The target is the exodeoxyribonuclease VII small subunit from Bacteria candidate phyla.

Target sequence: MSVKNKQTIAEKTAKLDELVAWFDSGDFELEKALDKYTEAEKLAQEIEKDLLALKNNIEIVKAKFTESE

Starting antibody Fv, with VH and VL each numbered sequentially: VH: QVQLVQSGAEVKKPGSSVKVSCKASGGDFDMYYYSWVRQAPGQGLEWMGGIIAILGRANYAQKFQGRVTITADESTSTAYMELSSLRSEDTAVYYCARRPIESILKAFLPPGNYGIWGQGTTVTVSS VL: QSALTQPASVSASPGQSITISCTGTSSDVRFGLFVSWYQQHPGKAPKLLIFDVSKRPSGVSHRFSGSKSGNTASLTISGLQAEDEADYYCSSRARGQEVVFGTGTKVTVL

All structures and binding changes here are computed predictions, not laboratory observations.

Q: Would the VH Ile54Leu + Leu105Glu + Leu109Val mutant be preferred over the starting design?

A: No, the starting design is predicted to bind better. VH Ile54 rests on target Leu51, VH Leu109 on target Val20, and VH Leu105 on target Tyr37, Ala40 and Glu41. The mutant has no reliable pose. A new carboxylate beside target Glu41 may be repelled, though the three swaps cannot be separated.

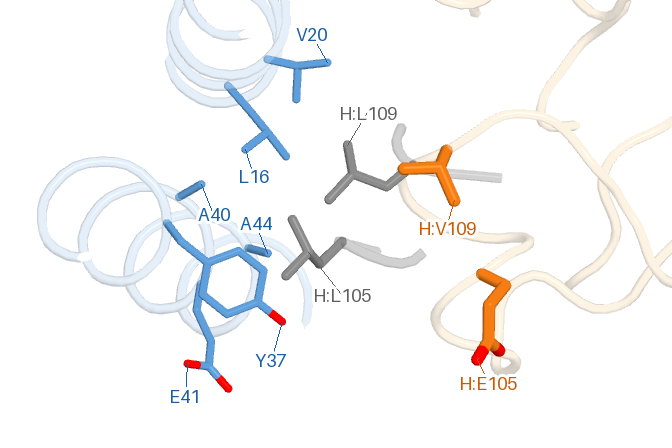
VH Leu105Glu and Leu109Val overlaid on the starting pose near target Val20, Tyr37 and Glu41, with old side chains gray, new ones orange and target residues blue. Each close-up shows one of several predicted models, with close polar atoms joined by dashes; the text follows the consensus of the predictions, so the two can differ.

Q: Does VH Leu55Phe + Arg57Glu + Ile104Pro with VL Arg93Ser improve binding, or is it a liability?

A: It is a predicted liability, and its placement is uncertain. VH Arg57 and VL Arg93 form salt bridges with target Asp17 and Asp24, which neither replacement can do. VH Leu55 covers target Thr13 and Leu51, while VH Ile104 lies against target Ala44, Ile47, Glu48 and Leu51. Any of these changes could matter.

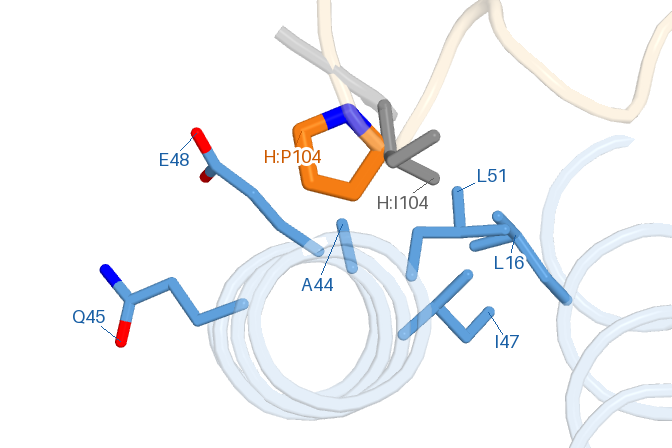
VH Ile104Pro near target Ala44, Ile47, Glu48 and Leu51.

Q: Verdict on VH Met31Phe + Glu102Pro + Pro111Ile with VL Arg30Ser?

A: Beneficial in the prediction, so this becomes the current lead. None of the three old VH residues holds a steady contact. In a shifted pose, VH Phe31 meets target Val61, Lys64 and Phe65, and VH Pro102 meets target Thr66 and Glu67, while VH Ile111 stays free. VL Ser30 gives up the arginine's contacts with target Phe23 and Phe28. The added packing, and a new salt bridge from VH Glu74 to target Lys55, may outweigh the losses.

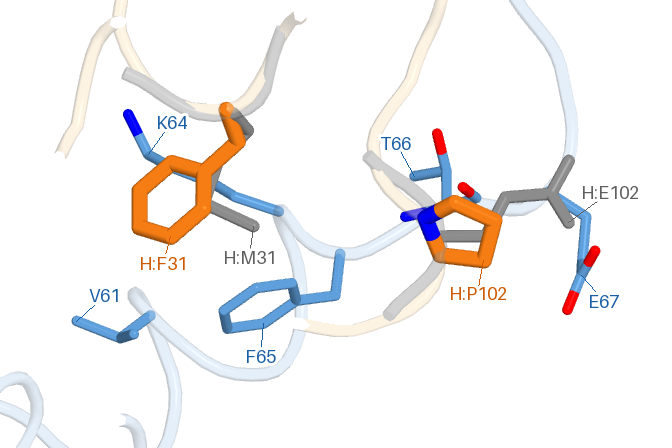
VH Met31Phe and Glu102Pro near target Val61, Phe65 and Thr66, with the old binder overlaid on the new pose.

Q: Is VH Leu55Phe with VL Gln97Trp better, worse or the same as the current lead?

A: Worse, by prediction, with no dependable pose. In the lead, VH Leu55 fits against target Thr13, Ile47 and Leu51. VL Gln97 touches target Val20 and hydrogen-bonds to target Asp24. Both swaps introduce rigid rings, which may crowd these sites.

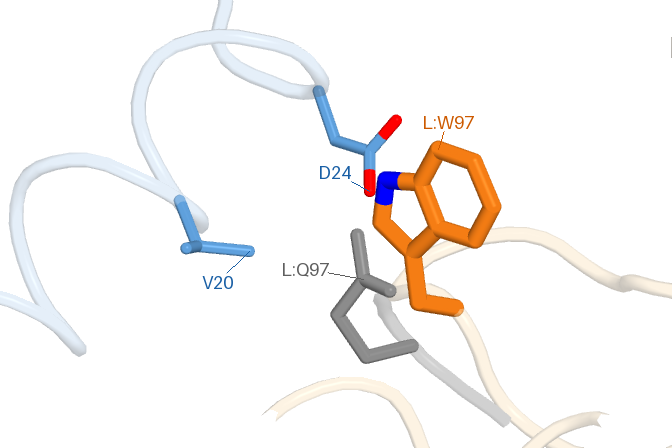
VL Gln97Trp overlaid on the lead's pose near target Val20 and Asp24.

Q: Is VL Leu33Ile + Glu98Gln bad news for binding?

A: No, predicted binding rises, and both swaps are carried forward. Neither old residue has a steady contact. VL Ile33 now grazes target Leu30 and Ala33, and VL Gln98 stays clear. As the pose shifts, VH Phe31 leaves its previous partners for target Leu51 and Leu52, and VH Leu109 reaches target Tyr37. The gain may come from this hydrophobic repacking.

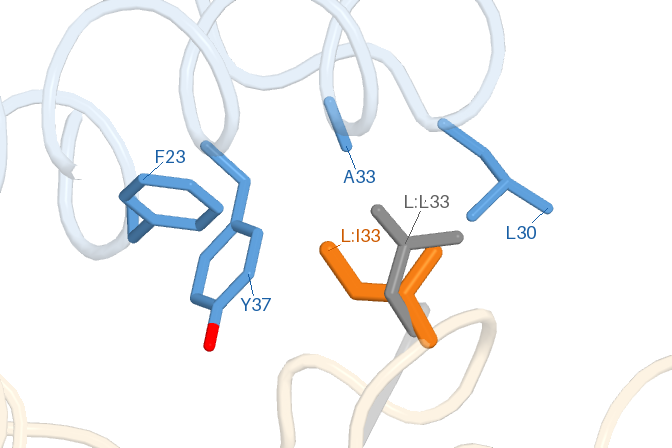
VL Leu33Ile near target Leu30 and Ala33, with the old binder overlaid on the new pose.

Q: Would VH Asp30Trp + Leu109Met with VL Gly96Asp likely compromise the binder's hold?

A: Yes, the modelled hold weakens. VH Asp30's salt bridge with target Lys55 and VH Leu109's packing on target Val20 and Tyr37 vanish, and neither replacement finds a steady partner. VL Gly96's backbone hydrogen bond to target Asp24 gives way to a faint contact, perhaps because two aspartates repel. The shifted pose also takes VH Phe31 off target Leu51 and Leu52.

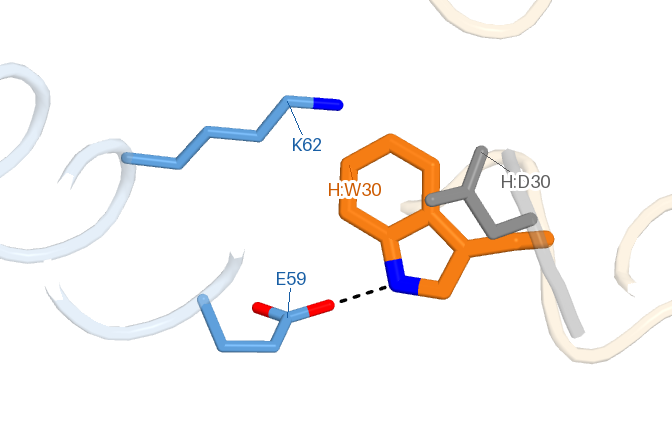
VH Asp30Trp near target Glu59 and Lys62, with the old binder overlaid on the new pose.

Q: Would VH Phe31Trp + Arg57Glu with VL Gly96Ser + Gln97Leu be preferred over the current lead?

A: No, the lead is predicted to bind far better, and the mutant cannot be placed reliably. Tryptophan may be too large where VH Phe31 meets target Glu48, Leu51 and Leu52. VH Arg57Glu puts a like charge in place of target Asp17's partner. The VL swaps alter residues that hydrogen-bond to target Asp24 and the backbone of target Val20.

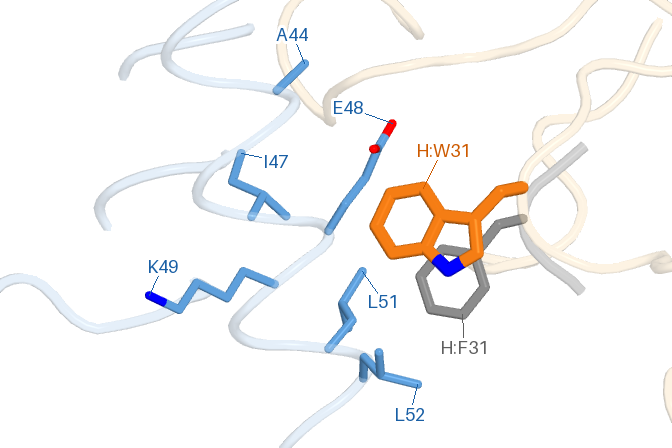
VH Phe31Trp overlaid on the lead's pose near target Glu48, Leu51 and Leu52.

Q: Does VH Phe31Ala + Ile104Pro with VL Ser30Lys + Gly96Leu help binding or hurt it?

A: It hurts greatly in the prediction, leaving no trustworthy pose. Alanine removes the VH ring lying on target Leu51 and Leu52. Proline lacks an amide hydrogen and may disrupt VH Ile104's backbone hydrogen bond to target Glu48. VL Gly96 gains bulk beside target Asp24, whereas VL Ser30 has only slight contacts to lose.

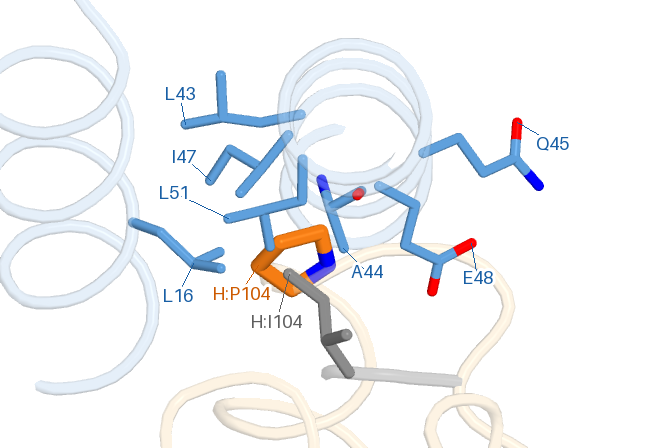
VH Ile104Pro overlaid on the lead's pose near target Ala44, Ile47 and Glu48.

Q: Verdict on VH Leu105Ala with VL Ile33Val + Gly96Ser?

A: Strongly detrimental, as computed, with the pose unresolved. Alanine is probably too short to replace VH Leu105 against target Tyr37, Ala40 and Glu41. VL Ile33 only brushes the target, but even serine might disturb the backbone through which VL Gly96 bonds to target Asp24.

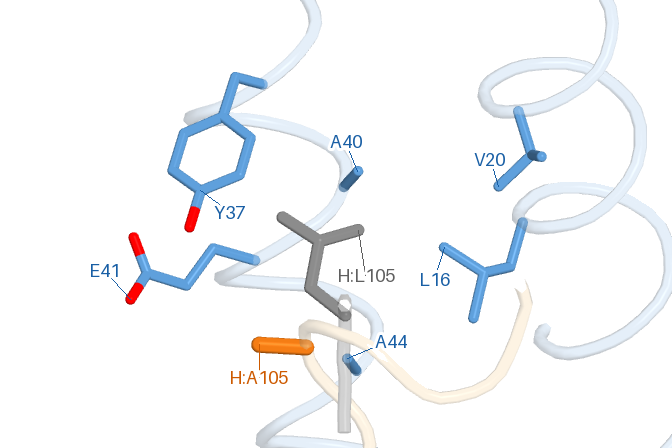
VH Leu105Ala near target Tyr37, Ala40 and Glu41.

Q: Is VH Phe31Arg + Leu105Tyr better, worse or the same as the current lead?

A: Far worse in predicted binding, and no convincing pose emerges. Arginine brings charge to the target's Leu51 and Leu52 patch, while tyrosine brings a broad ring to the site around target Ala40. Since smaller replacements at VH 105 also appear in weaker mutants, that site seems to need a particular fit.

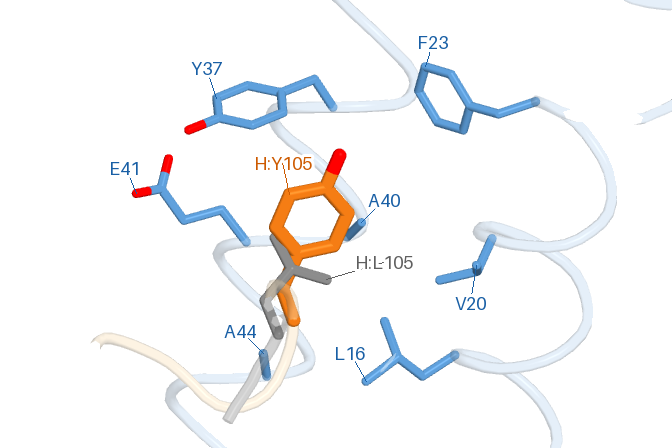
VH Leu105Tyr near target Tyr37, Ala40 and Glu41.

Q: Is VH Phe31Gly + Ile54Leu + Leu105Gln + Lys106Asn bad news for binding?

A: Yes, predicted binding suffers badly, and the pose is uncertain. Two VH residues that touch target Leu51 change, Phe31 losing its side chain and Ile54 its branching pattern. Glutamine is near leucine in size but polar, which may suit the VH 105 site poorly. VH Lys106 merely skims target Tyr37, making it a less likely cause.

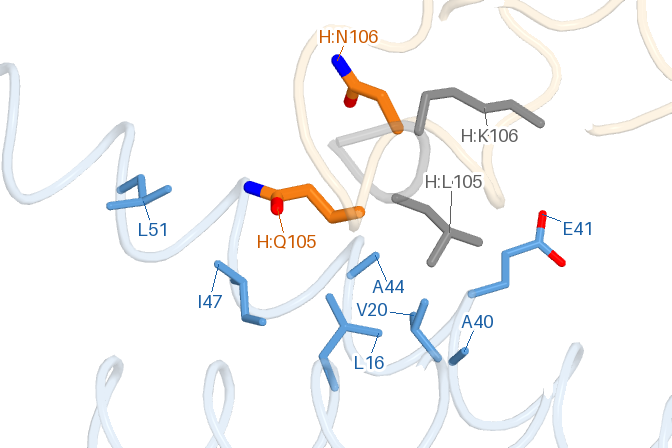
VH Leu105Gln and Lys106Asn near target Ala40, Glu41 and Ala44.

Q: Would VH Ile104Lys + Ile111Trp with VL Arg93Ser likely compromise the hold?

A: Yes, severely, according to the prediction, which settles on no pose. Lysine might seem to suit target Glu48, but VH Ile104 also covers the nonpolar target Ala44 and Ile47. Serine cannot reproduce VL Arg93's salt bridge with target Asp24 and is unlikely to reach target Phe23. VH Ile111 has no steady contact to lose.

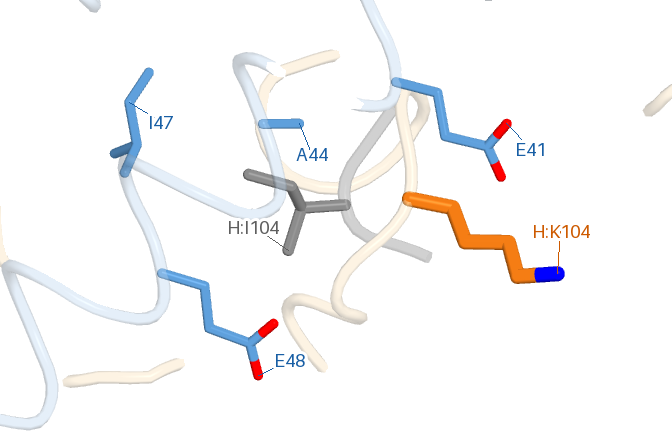
VH Ile104Lys near target Ala44, Ile47 and Glu48.

Q: Would VH Ile104Thr + Phe108Asp with VL Phe34Leu be preferred over the current lead?

A: No, the lead is expected to bind far better, and the mutant's position is unclear. VH Phe108 spans target Thr13, Leu16, Asp17 and Val20, so aspartate removes a broad nonpolar surface and risks repulsion. Threonine makes VH 104 smaller and more polar. Leucine removes the VL ring that contacts target Phe23 and Tyr37.

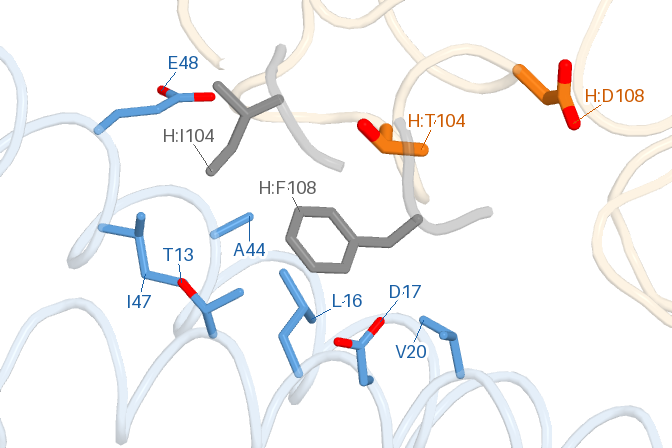
VH Ile104Thr and Phe108Asp overlaid on the lead's pose near target Leu16, Asp17 and Ile47.

Q: Does VH Leu55Gln + Lys106Arg with VL Phe34Glu improve binding, or is it a liability?

A: It is a large predicted liability, without a credible pose. VH Lys106Arg is a conservative swap at a marginal contact. The likelier trouble is polarity replacing hydrophobic packing, for VH Leu55 on target Leu51 and for VL Phe34 on target Phe23 and Tyr37.

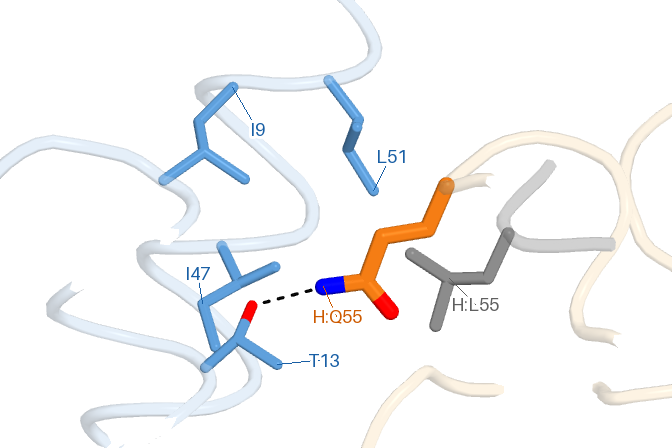
VH Leu55Gln near target Thr13, Ile47 and Leu51.

Q: Verdict on VH Arg99Asp + Tyr114Phe with VL Gly32Ile?

A: Strongly beneficial in the prediction, and this becomes the current lead. Neither VH position contacts the target steadily before or after, and VL Ile32 only grazes target Leu30, as the glycine does. The contacts do not explain the gain. A change in loop shape is possible, but no single swap can be credited.

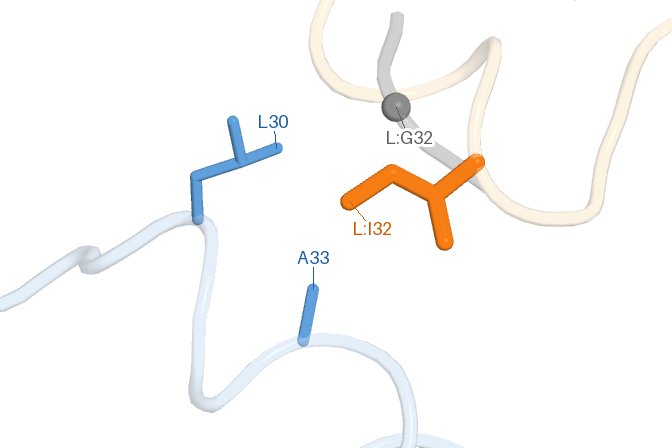
VL Gly32Ile near target Leu30 and Ala33.

Q: Is VH Arg57Tyr with VL Arg93Met better, worse or the same as the current lead?

A: Worse, as modelled. The salt bridges to target Asp17 and Asp24 both disappear. VH Tyr57 finds no steady partner, and VL Met93 only brushes target Phe23, whose backbone the arginine hydrogen-bonds. VH Leu55 and Phe108 also lose contacts, although VH Ile111 reaches target Tyr37. The arginines may help seat the hydrophobic residues.

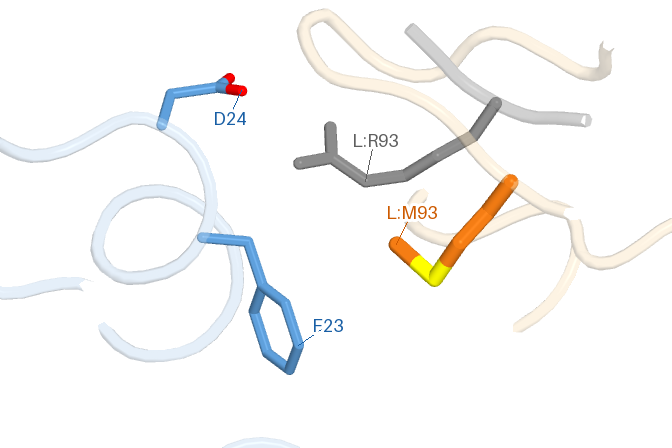
VL Arg93Met near target Phe23 and Asp24.

The best design overall carries VH Met31Phe + Arg99Asp + Glu102Pro + Pro111Ile + Tyr114Phe and VL Arg30Ser + Gly32Ile + Leu33Ile + Glu98Gln. It is predicted to bind far better than the start, with a confidently modelled interface.

Final sequence: VH: QVQLVQSGAEVKKPGSSVKVSCKASGGDFDFYYYSWVRQAPGQGLEWMGGIIAILGRANYAQKFQGRVTITADESTSTAYMELSSLRSEDTAVYYCARDPIPSILKAFLPIGNFGIWGQGTTVTVSS VL: QSALTQPASVSASPGQSITISCTGTSSDVSFIIFVSWYQQHPGKAPKLLIFDVSKRPSGVSHRFSGSKSGNTASLTISGLQAEDEADYYCSSRARGQQVVFGTGTKVTVL

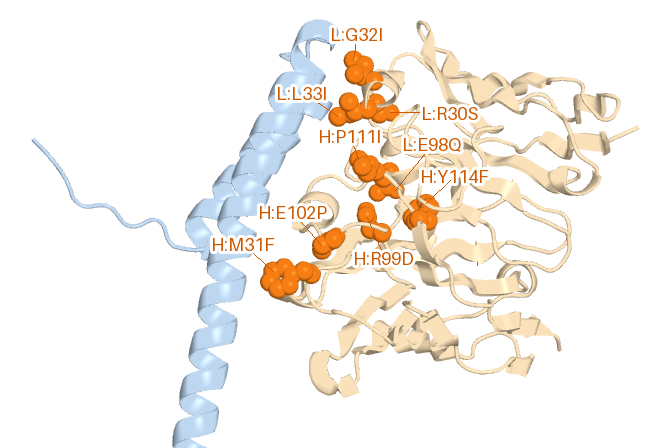
The final complex, with the target pale blue, the binder pale orange and side chains that differ from the start as orange spheres.

The predictions favor closely fitting hydrophobic side chains along this target's helices. VH Ile104 covers target Ala44, Ile47 and Glu48, and VH Leu105 covers target Tyr37, Ala40 and Glu41. VH Phe108 and Leu109 meet around target Val20, VH Phe31, Ile54 and Leu55 gather on target Leu51, and VL Phe34 rests on target Tyr37.

Around that core, they favor complementary charges: VH Arg57 for target Asp17, VL Arg93 for target Asp24 and VH Asp30 for target Lys55. Glycine is favored at VL 96, whose backbone also bonds to target Asp24.

They disfavor making the core residues polar, smaller or bulkier, putting proline at VH 104, and placing acids beside the target's carboxylates. Because every mutant combines swaps, these preferences are inferences. The predicted gains all come from sets of swaps that leave the core side chains in place and mostly alter positions with little or no prior contact.